Client: What is the target, and where does the binder sit?

Consultant: It is Cas2, a CRISPR-associated endoribonuclease from the Terrabacteria group. The binder, a nanobody, is modelled against a largely helical face. All structures and binding outcomes here come from computation, not measurement.

Client: These are the sequences, numbered sequentially rather than by an antibody scheme.

Target: MRYVIAYDIADDRRRYQVAKFLEGWGRRVQESVFECDLSTEELEKVSSHLKALMNASEDRCHIYRLCGECVPRRRALGLGDLEPEWAETVVT

Starting nanobody: QVQLQESGGGLVQPGGSLRLSCAASGSTSSILYMGWYRQPPGKQREWVATILNVDIPVYADSVKGRFAISRDNAKNTVYLQMNDLKPEDTAVYYCNAQQRGSDSWGQGTQVTVSS

The two are predicted to dock like this:
Amino acid sequence: MRYVIAYDIADDRRRYQVAKFLEGWGRRVQESVFECDLSTEELEKVSSHLKALMNASEDRCHIYRLCGECVPRRRALGLGDLEPEWAETVVT
Amino acid sequence: QVQLQESGGGLVQPGGSLRLSCAASGSTSSILYMGWYRQPPGKQREWVATILNVDIPVYADSVKGRFAISRDNAKNTVYLQMNDLKPEDTAVYYCNAQQRGSDSWGQGTQVTVSS
Repeated sequence: MRYVIAYDIADDRRRYQVAKFLEGWGRRVQESVFECDLSTEELEKVSSHLKALMNASEDRCHIYRLCGECVPRRRALGLGDLEPEWAETVVT
Repeated sequence: QVQLQESGGGLVQPGGSLRLSCAASGSTSSILYMGWYRQPPGKQREWVATILNVDIPVYADSVKGRFAISRDNAKNTVYLQMNDLKPEDTAVYYCNAQQRGSDSWGQGTQVTVSS
């Protein structure tokens, strides 16, 4: 299932750590927004890490699930493409 | 094709300590970060600790203050120092290596905390 993970984290260090963690799971589409393809088990794994990295009194993170029909209906304005290939490595 | 090998599990009394090791081999340059998970008897696998880029440890609440994760970059080895062990820490401990869009798991090492 495709998920949009959007966060608002006050501390620069915590924000960097969250972004670094999410790089393993999806594509950074905005400064504080990732798109991730996650199973139910993977969503729980990601959620557990995010909760441990965040300060619940200062930070927020919203996770939106995109239905299969909704994914091709997304739009991109300005820089960046919609369909990242985060599973690929550098071509060799 | 990342291979992970855990070691250091065993039987220990409550309050004791163990140190787990995980050696990574193969395509290790593809690893973004490494961590430890555990599967208690009859329960689902649960997250324990992760060490992010630049040696940033993150812990599950249940082990914070008792466990310490570290990495030896020269040997692609991650360690889990487990102190003040409790019966609820009894589980098979798995090493995990996160890659872009996938991950790799070890075979697991048993840790048993019993008096």

What touches what?

Consultant: The nanobody's CDR loops meet the target's Gln17, Phe21, Gly24 and Trp25. CDR2 and the framework cover a second target stretch, including Lys45, His49, Ala52 and Leu53.

Client: The first trial edits the nanobody's CDR3. Is binding impaired by R100L?

Consultant: Yes, it is predicted to weaken. Arg100 only grazes the target's Glu23, Gly24 and Gly26. With leucine, no reliable pose emerges, which such light contacts don't explain.

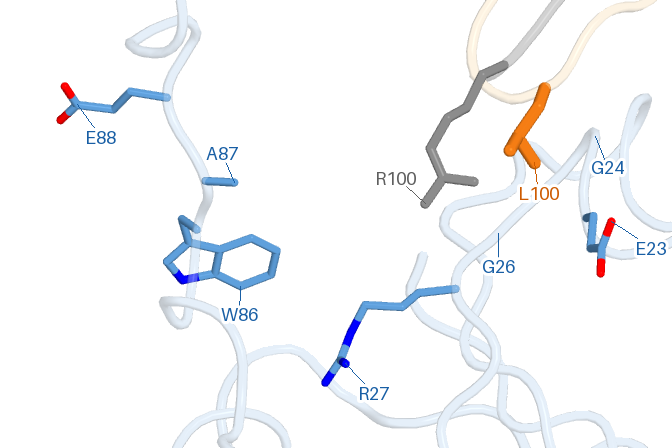
R100L near the target's Glu23, Gly24 and Gly26, with the old side chain gray, the new one orange and target residues blue. Dashes in these pictures mark polar contacts in a single prediction; the text goes by what most predictions agree on, which may be fewer bonds.

Client: True or false: T28V, in CDR1, would outperform the starting design.

Consultant: False, the predictions roughly tie. Neither threonine nor valine makes steady contact with the target, so the hydroxyl probably matters little. We keep Thr28.

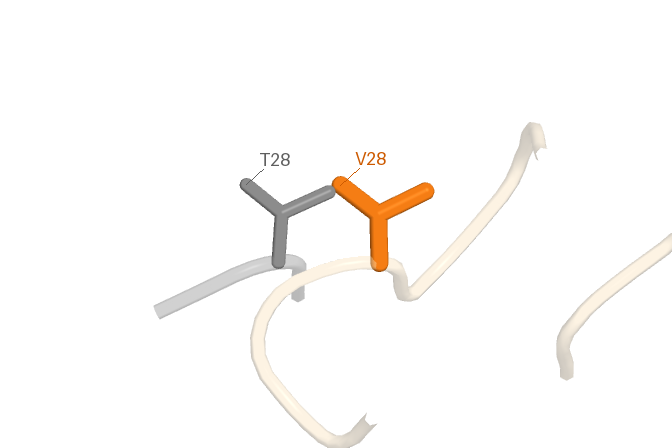
T28V, with no target residue close enough to draw.

Client: If the binder carried R100K, would binding get stronger?

Consultant: No, predicted binding stays about the same. Lysine retains the positive charge and brushes the same three target residues as arginine. The starting design stands.

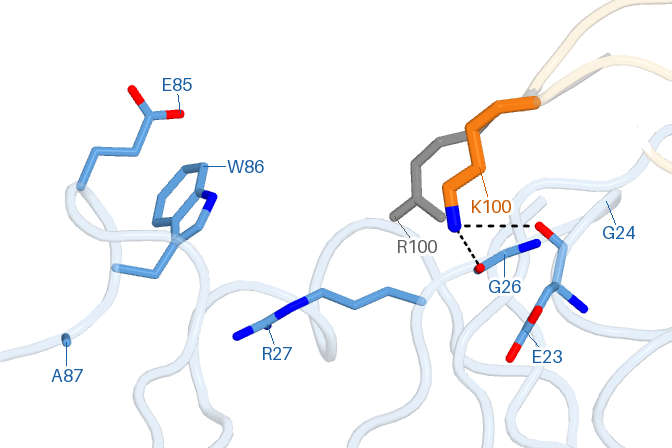
R100K near the target's Glu23, Gly24 and Gly26.

Client: Does Y33F, in CDR1, make a stronger binder or a weaker one?

Consultant: Neither; they are predicted to be about equivalent. Tyr33 lies against the target's Phe21 and hydrogen-bonds to its backbone and to Trp25. Phenylalanine loses both bonds but keeps the packing, suggesting that the ring matters more than the hydroxyl. Tyr33 stays.

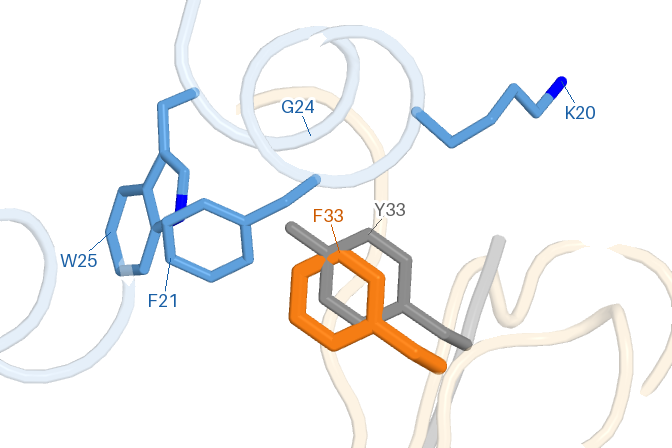
Y33F beside the target's Phe21 and Trp25.

Client: Is binding impaired by L52F/V58I/R100Y?

Consultant: Not at all; predicted binding improves, making this the best design so far. In CDR2, Phe52 keeps leucine's contacts with the target's Gln17 and Phe21 and adds Leu53, while Ile58 adds His49 to valine's Ala52 and Leu53. In CDR3, Tyr100 rests against the target's Glu23, Ala87 and Glu88. Fuller packing plausibly helps, but no single edit can take the credit.

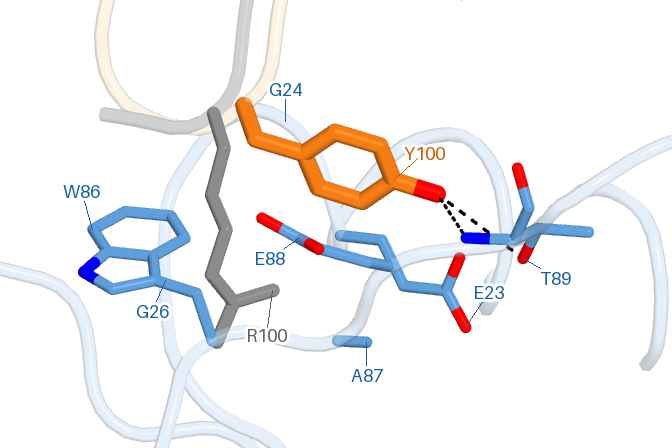
R100Y among the target's Glu23, Trp86, Ala87 and Glu88.

Client: True or false: adding D103E, in CDR3, would outperform the best design so far.

Consultant: True, by prediction, and we keep it. Asp103 starts out with a salt bridge to the target's Lys45, but in the best design so far it hardly reaches it. The longer glutamate restores the bridge, apparently outweighing the like charge of the target's nearby Glu42.

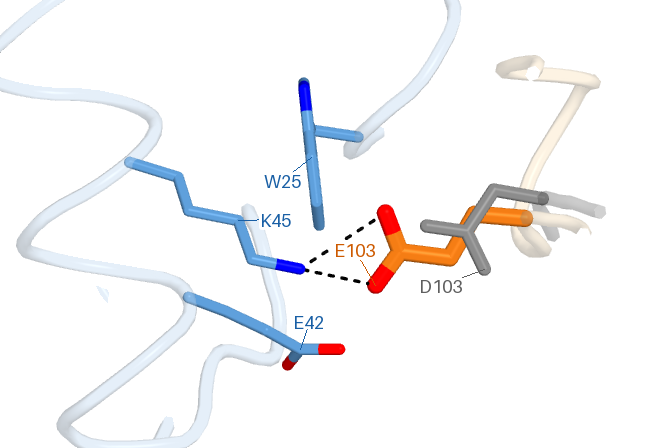
D103E with the target's Trp25, Glu42 and Lys45.

Client: If the binder carried I56Y/E103Q, would binding get stronger?

Consultant: Yes, it is predicted to, and both edits carry forward. In CDR2, Ile56 only skims the target's Gln17, whereas the larger Tyr56 packs against Arg13 and Gln17. Gln103 leans on the target's Trp25, shedding both the Lys45 bridge and the like charge near Glu42. The nanobody's Trp105 also loses contact with Lys45. This trial alone cannot separate the two edits.

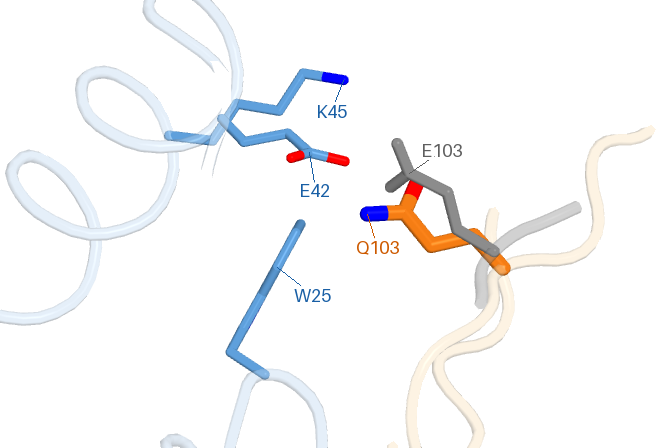
E103Q with the target's Trp25, Glu42 and Lys45.

Client: Which describes I58E: a stronger binder or a weaker one?

Consultant: A much weaker one in the predictions, with no dependable pose. Ile58 covers the target's His49, Ala52 and Leu53, a largely nonpolar patch where burying a charge is probably costly. We keep isoleucine.

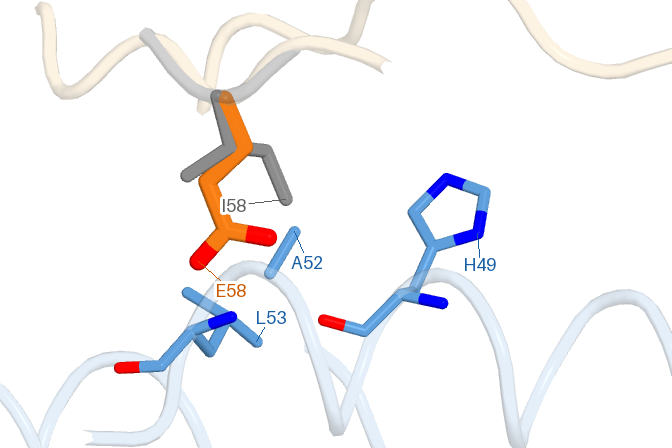
I58E, overlaid on the earlier pose, by the target's His49, Ala52 and Leu53.

Client: Is binding impaired by Y56L/Y100F/G101M?

Consultant: Yes, severely, according to the predictions, so none is kept. Leu56 loses the target's Arg13 and only brushes Gln17. Tyr100 lies along the target's Glu23 and Trp86 to Glu88, but Phe100 merely grazes Glu23, Gly24 and Gly26. Met101 retains glycine's backbone hydrogen bond to the target's Gly24 and adds packing against Gly26. Both tyrosine contact patches shrink, though the blame can't be divided here.

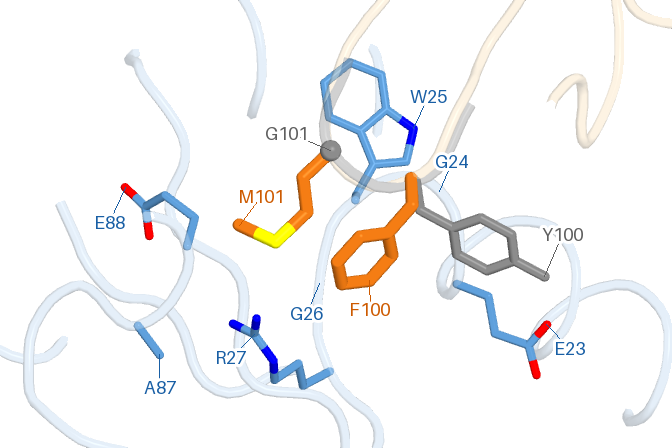
Y100F and G101M near the target's Glu23, Gly24, Gly26 and Glu88.

Client: True or false: Q98S, in CDR3, would outperform the best design so far.

Consultant: False, it is predicted to fall far short. Gln98 hydrogen-bonds to the backbone of the target's Gly24 and packs against Gly24 and Trp25. Serine yields no trustworthy pose, probably being too short to do either job. Gln98 stays.

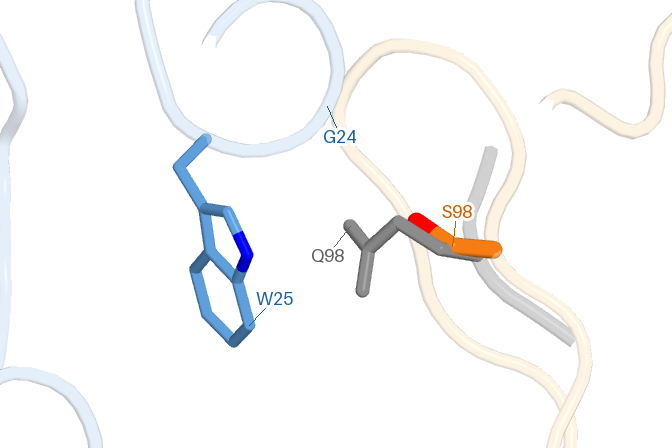
Q98S, overlaid on the earlier pose, by the target's Gly24 and Trp25.

Client: If the binder carried F52S, would binding get stronger?

Consultant: No, modelled binding weakens instead. Phe52 contacts the target's Gln17, Phe21 and Leu53. With serine the nanobody adopts a different pose, placing this residue against the target's Gly24 and Trp25. Hydrophobic bulk seems to help hold the orientation, and we keep Phe52.

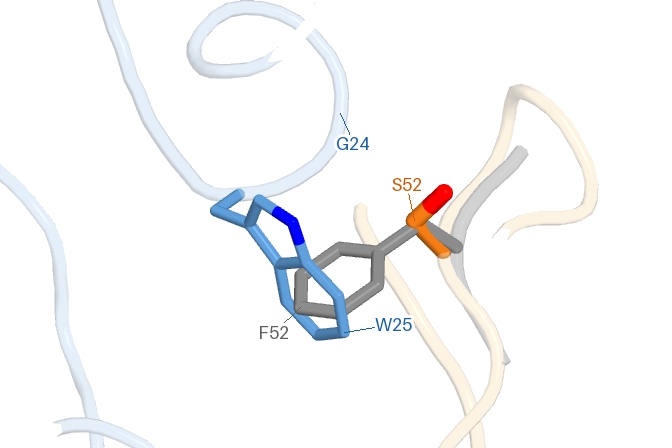
F52S by the target's Gly24 and Trp25, with the old binder overlaid on the new pose.

Client: Is Y56F/I58L/S102L a stronger binder or a weaker one?

Consultant: A far weaker one by prediction, and we drop it. Beforehand, Tyr56 meets the target's Arg13 and Gln17, Ile58 covers His49, Ala52 and Leu53, and Ser102 in CDR3 skims Gly24. The variant has no credible pose, so contacts cannot show whether the lost hydroxyl, the changed branching or the added bulk is responsible.

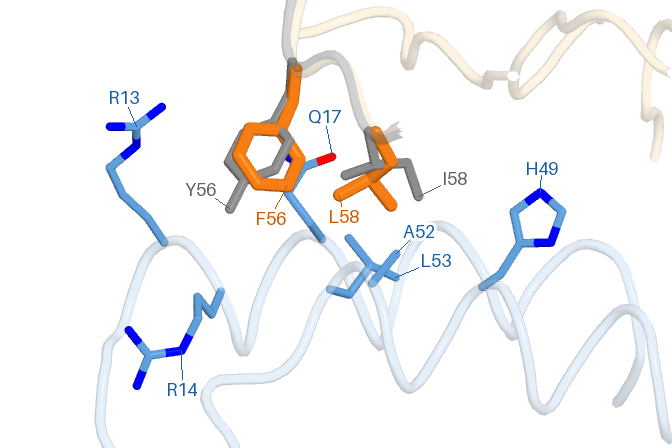
Y56F and I58L, overlaid on the earlier pose, near the target's Arg13, Gln17, His49 and Leu53.

Client: Is binding impaired by Y33Q/F52L?

Consultant: Yes, predicted binding drops sharply, with no reliable pose, and neither edit is kept. Tyr33 and Phe52 both press on the target's Phe21, and this removes both rings. Leu52 is tolerated in the starting design, which casts suspicion on Gln33 without isolating it.

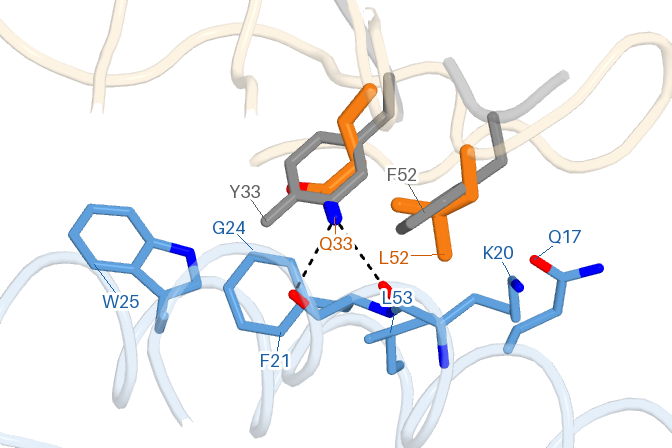
Y33Q and F52L around the target's Phe21, Trp25 and Leu53.

Client: True or false: Q103E would outperform the best design so far.

Consultant: True, it is predicted to, and it carries forward. Glutamate touches the target's Trp25 as glutamine does and regains the Lys45 salt bridge, despite Glu42 nearby. This suggests that the earlier I56Y/E103Q gain comes from Tyr56, with glutamine a cost.

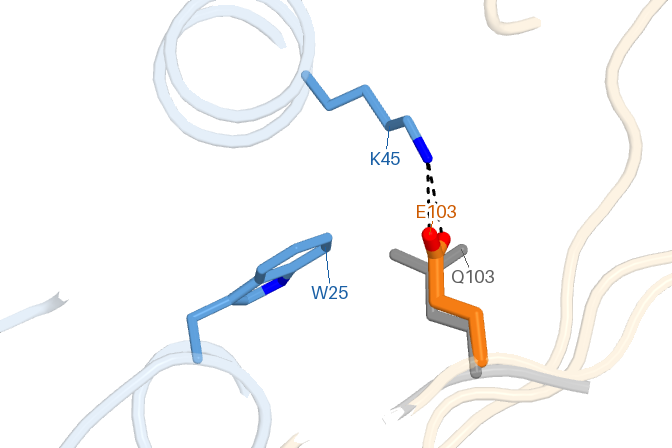
Q103E with the target's Trp25 and Lys45.

Client: If the binder carried V54N, in CDR2, would binding get stronger?

Consultant: Yes, predicted binding strengthens, giving a new best design so far. Val54 scarcely touches the target's Gln17, while asparagine hydrogen-bonds to it. Pairing two amides seems worth more than the contact that the nanobody's Phe52 loses with Gln17.

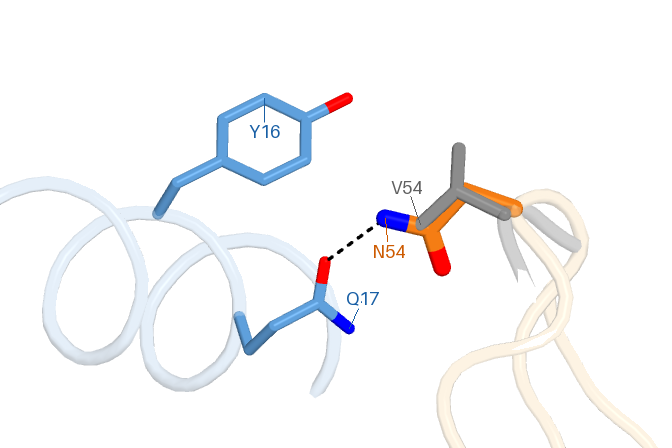
V54N beside the target's Tyr16 and Gln17.

Client: Does G101D make a stronger binder or a weaker one?

Consultant: A much weaker one, the predictions say. Gly101's backbone hydrogen bond to the target's Gly24 fades to a light touch with aspartate, and neighboring Tyr100 loses the target's Trp86 and Ala87. A side chain here may disturb the shape of CDR3. Glycine stays.

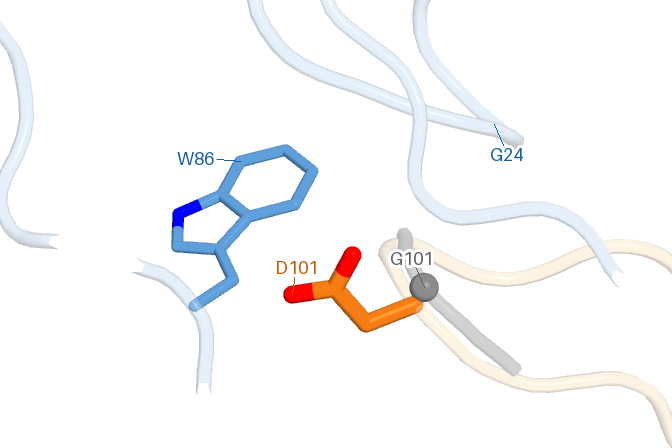
G101D with the target's Gly24 and Trp86.

Client: Is binding impaired by E103M?

Consultant: Yes, greatly, in the predictions, so we keep glutamate. Methionine packs against the target's Trp25 but cannot form the Lys45 salt bridge. Tyr33 also loses its bond to the target's Phe21 backbone, and Tyr100 loses Trp86 and Ala87. The charge pair may help seat the wider interface.

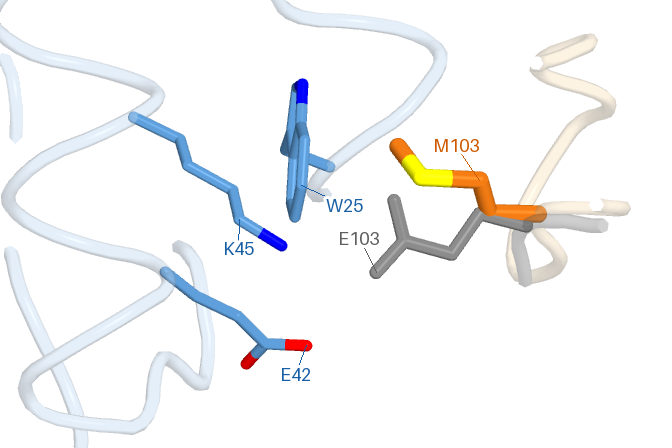
E103M with the target's Trp25, Glu42 and Lys45.

Client: True or false: G101M alone would outperform the best design so far.

Consultant: False, its predicted binding is far weaker, and it is dropped. Met101 loses the backbone bond and only brushes the target's Gly24, Trp25 and Gly26, while Tyr100 loses Glu23, Trp86 and Ala87. Since a charged and a nonpolar replacement both hurt, glycine's small size or flexibility is probably what counts.

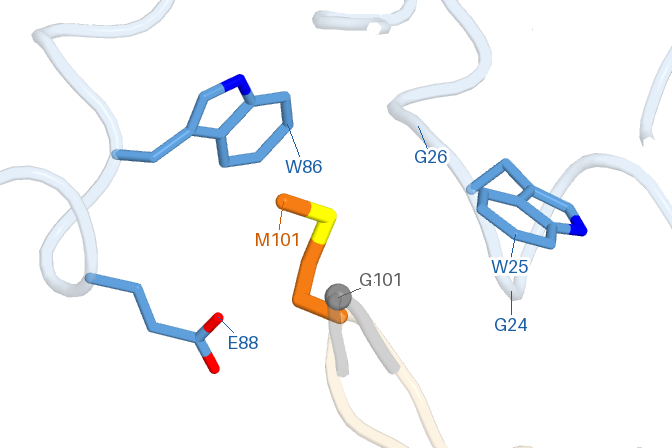
G101M near the target's Gly24, Trp25, Gly26 and Trp86.

Client: If the binder carried Y33W/F52T, would binding get stronger?

Consultant: No, it is predicted to weaken greatly, with no convincing pose, so neither edit stays. Tyr33 normally engages the target's Phe21 and Trp25, and Phe52 covers Phe21 and Leu53. Tryptophan may crowd that space and threonine may underfill it, but their effects aren't separable.

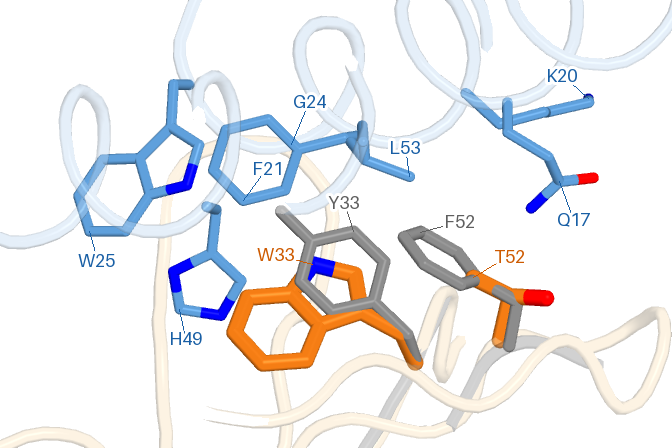
Y33W and F52T, overlaid on the earlier pose, around the target's Phe21, Trp25 and Leu53.

Client: Which design is best overall?

Consultant: The one carrying L52F/V54N/I56Y/V58I/R100Y/D103E. It has a confidently modelled interface and is predicted to bind far better than the start.

Final nanobody: QVQLQESGGGLVQPGGSLRLSCAASGSTSSILYMGWYRQPPGKQREWVATIFNNDYPIYADSVKGRFAISRDNAKNTVYLQMNDLKPEDTAVYYCNAQQYGSESWGQGTQVTVSS

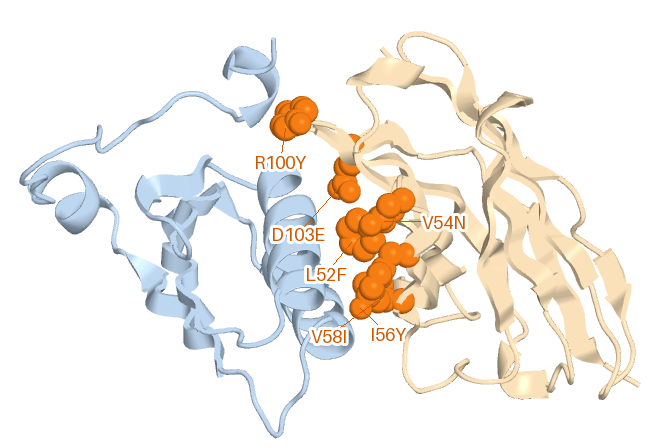
The final complex, target pale blue and binder pale orange, with side chains that differ from the start as orange spheres.

Client: So what does this target want from a binder?

Consultant: The predictions favor hydrophobic cover over the target's Phe21, His49, Ala52 and Leu53: a tyrosine or phenylalanine ring at nanobody position 33, phenylalanine at 52 and isoleucine at 58. Framework Trp47 and CDR2's Thr50 also engage the target's His49, though neither is varied here. Around the target's Gln17, the preference is for hydrogen-bonding Asn54 and the broad ring of Tyr56.

In CDR3, they favor Gln98 and Gly101 bonding to the target's Gly24 backbone, and Glu103, long enough to pair with the target's Lys45. Tyr100 reaches the target's Glu23 and Trp86 to Glu88, although its benefit is never isolated.

They argue against a negative charge at 58, small polar residues at 52 or 98, leucine at 100, replacing Gly101, removing the charge at 103, and replacing Tyr33 and Phe52 together.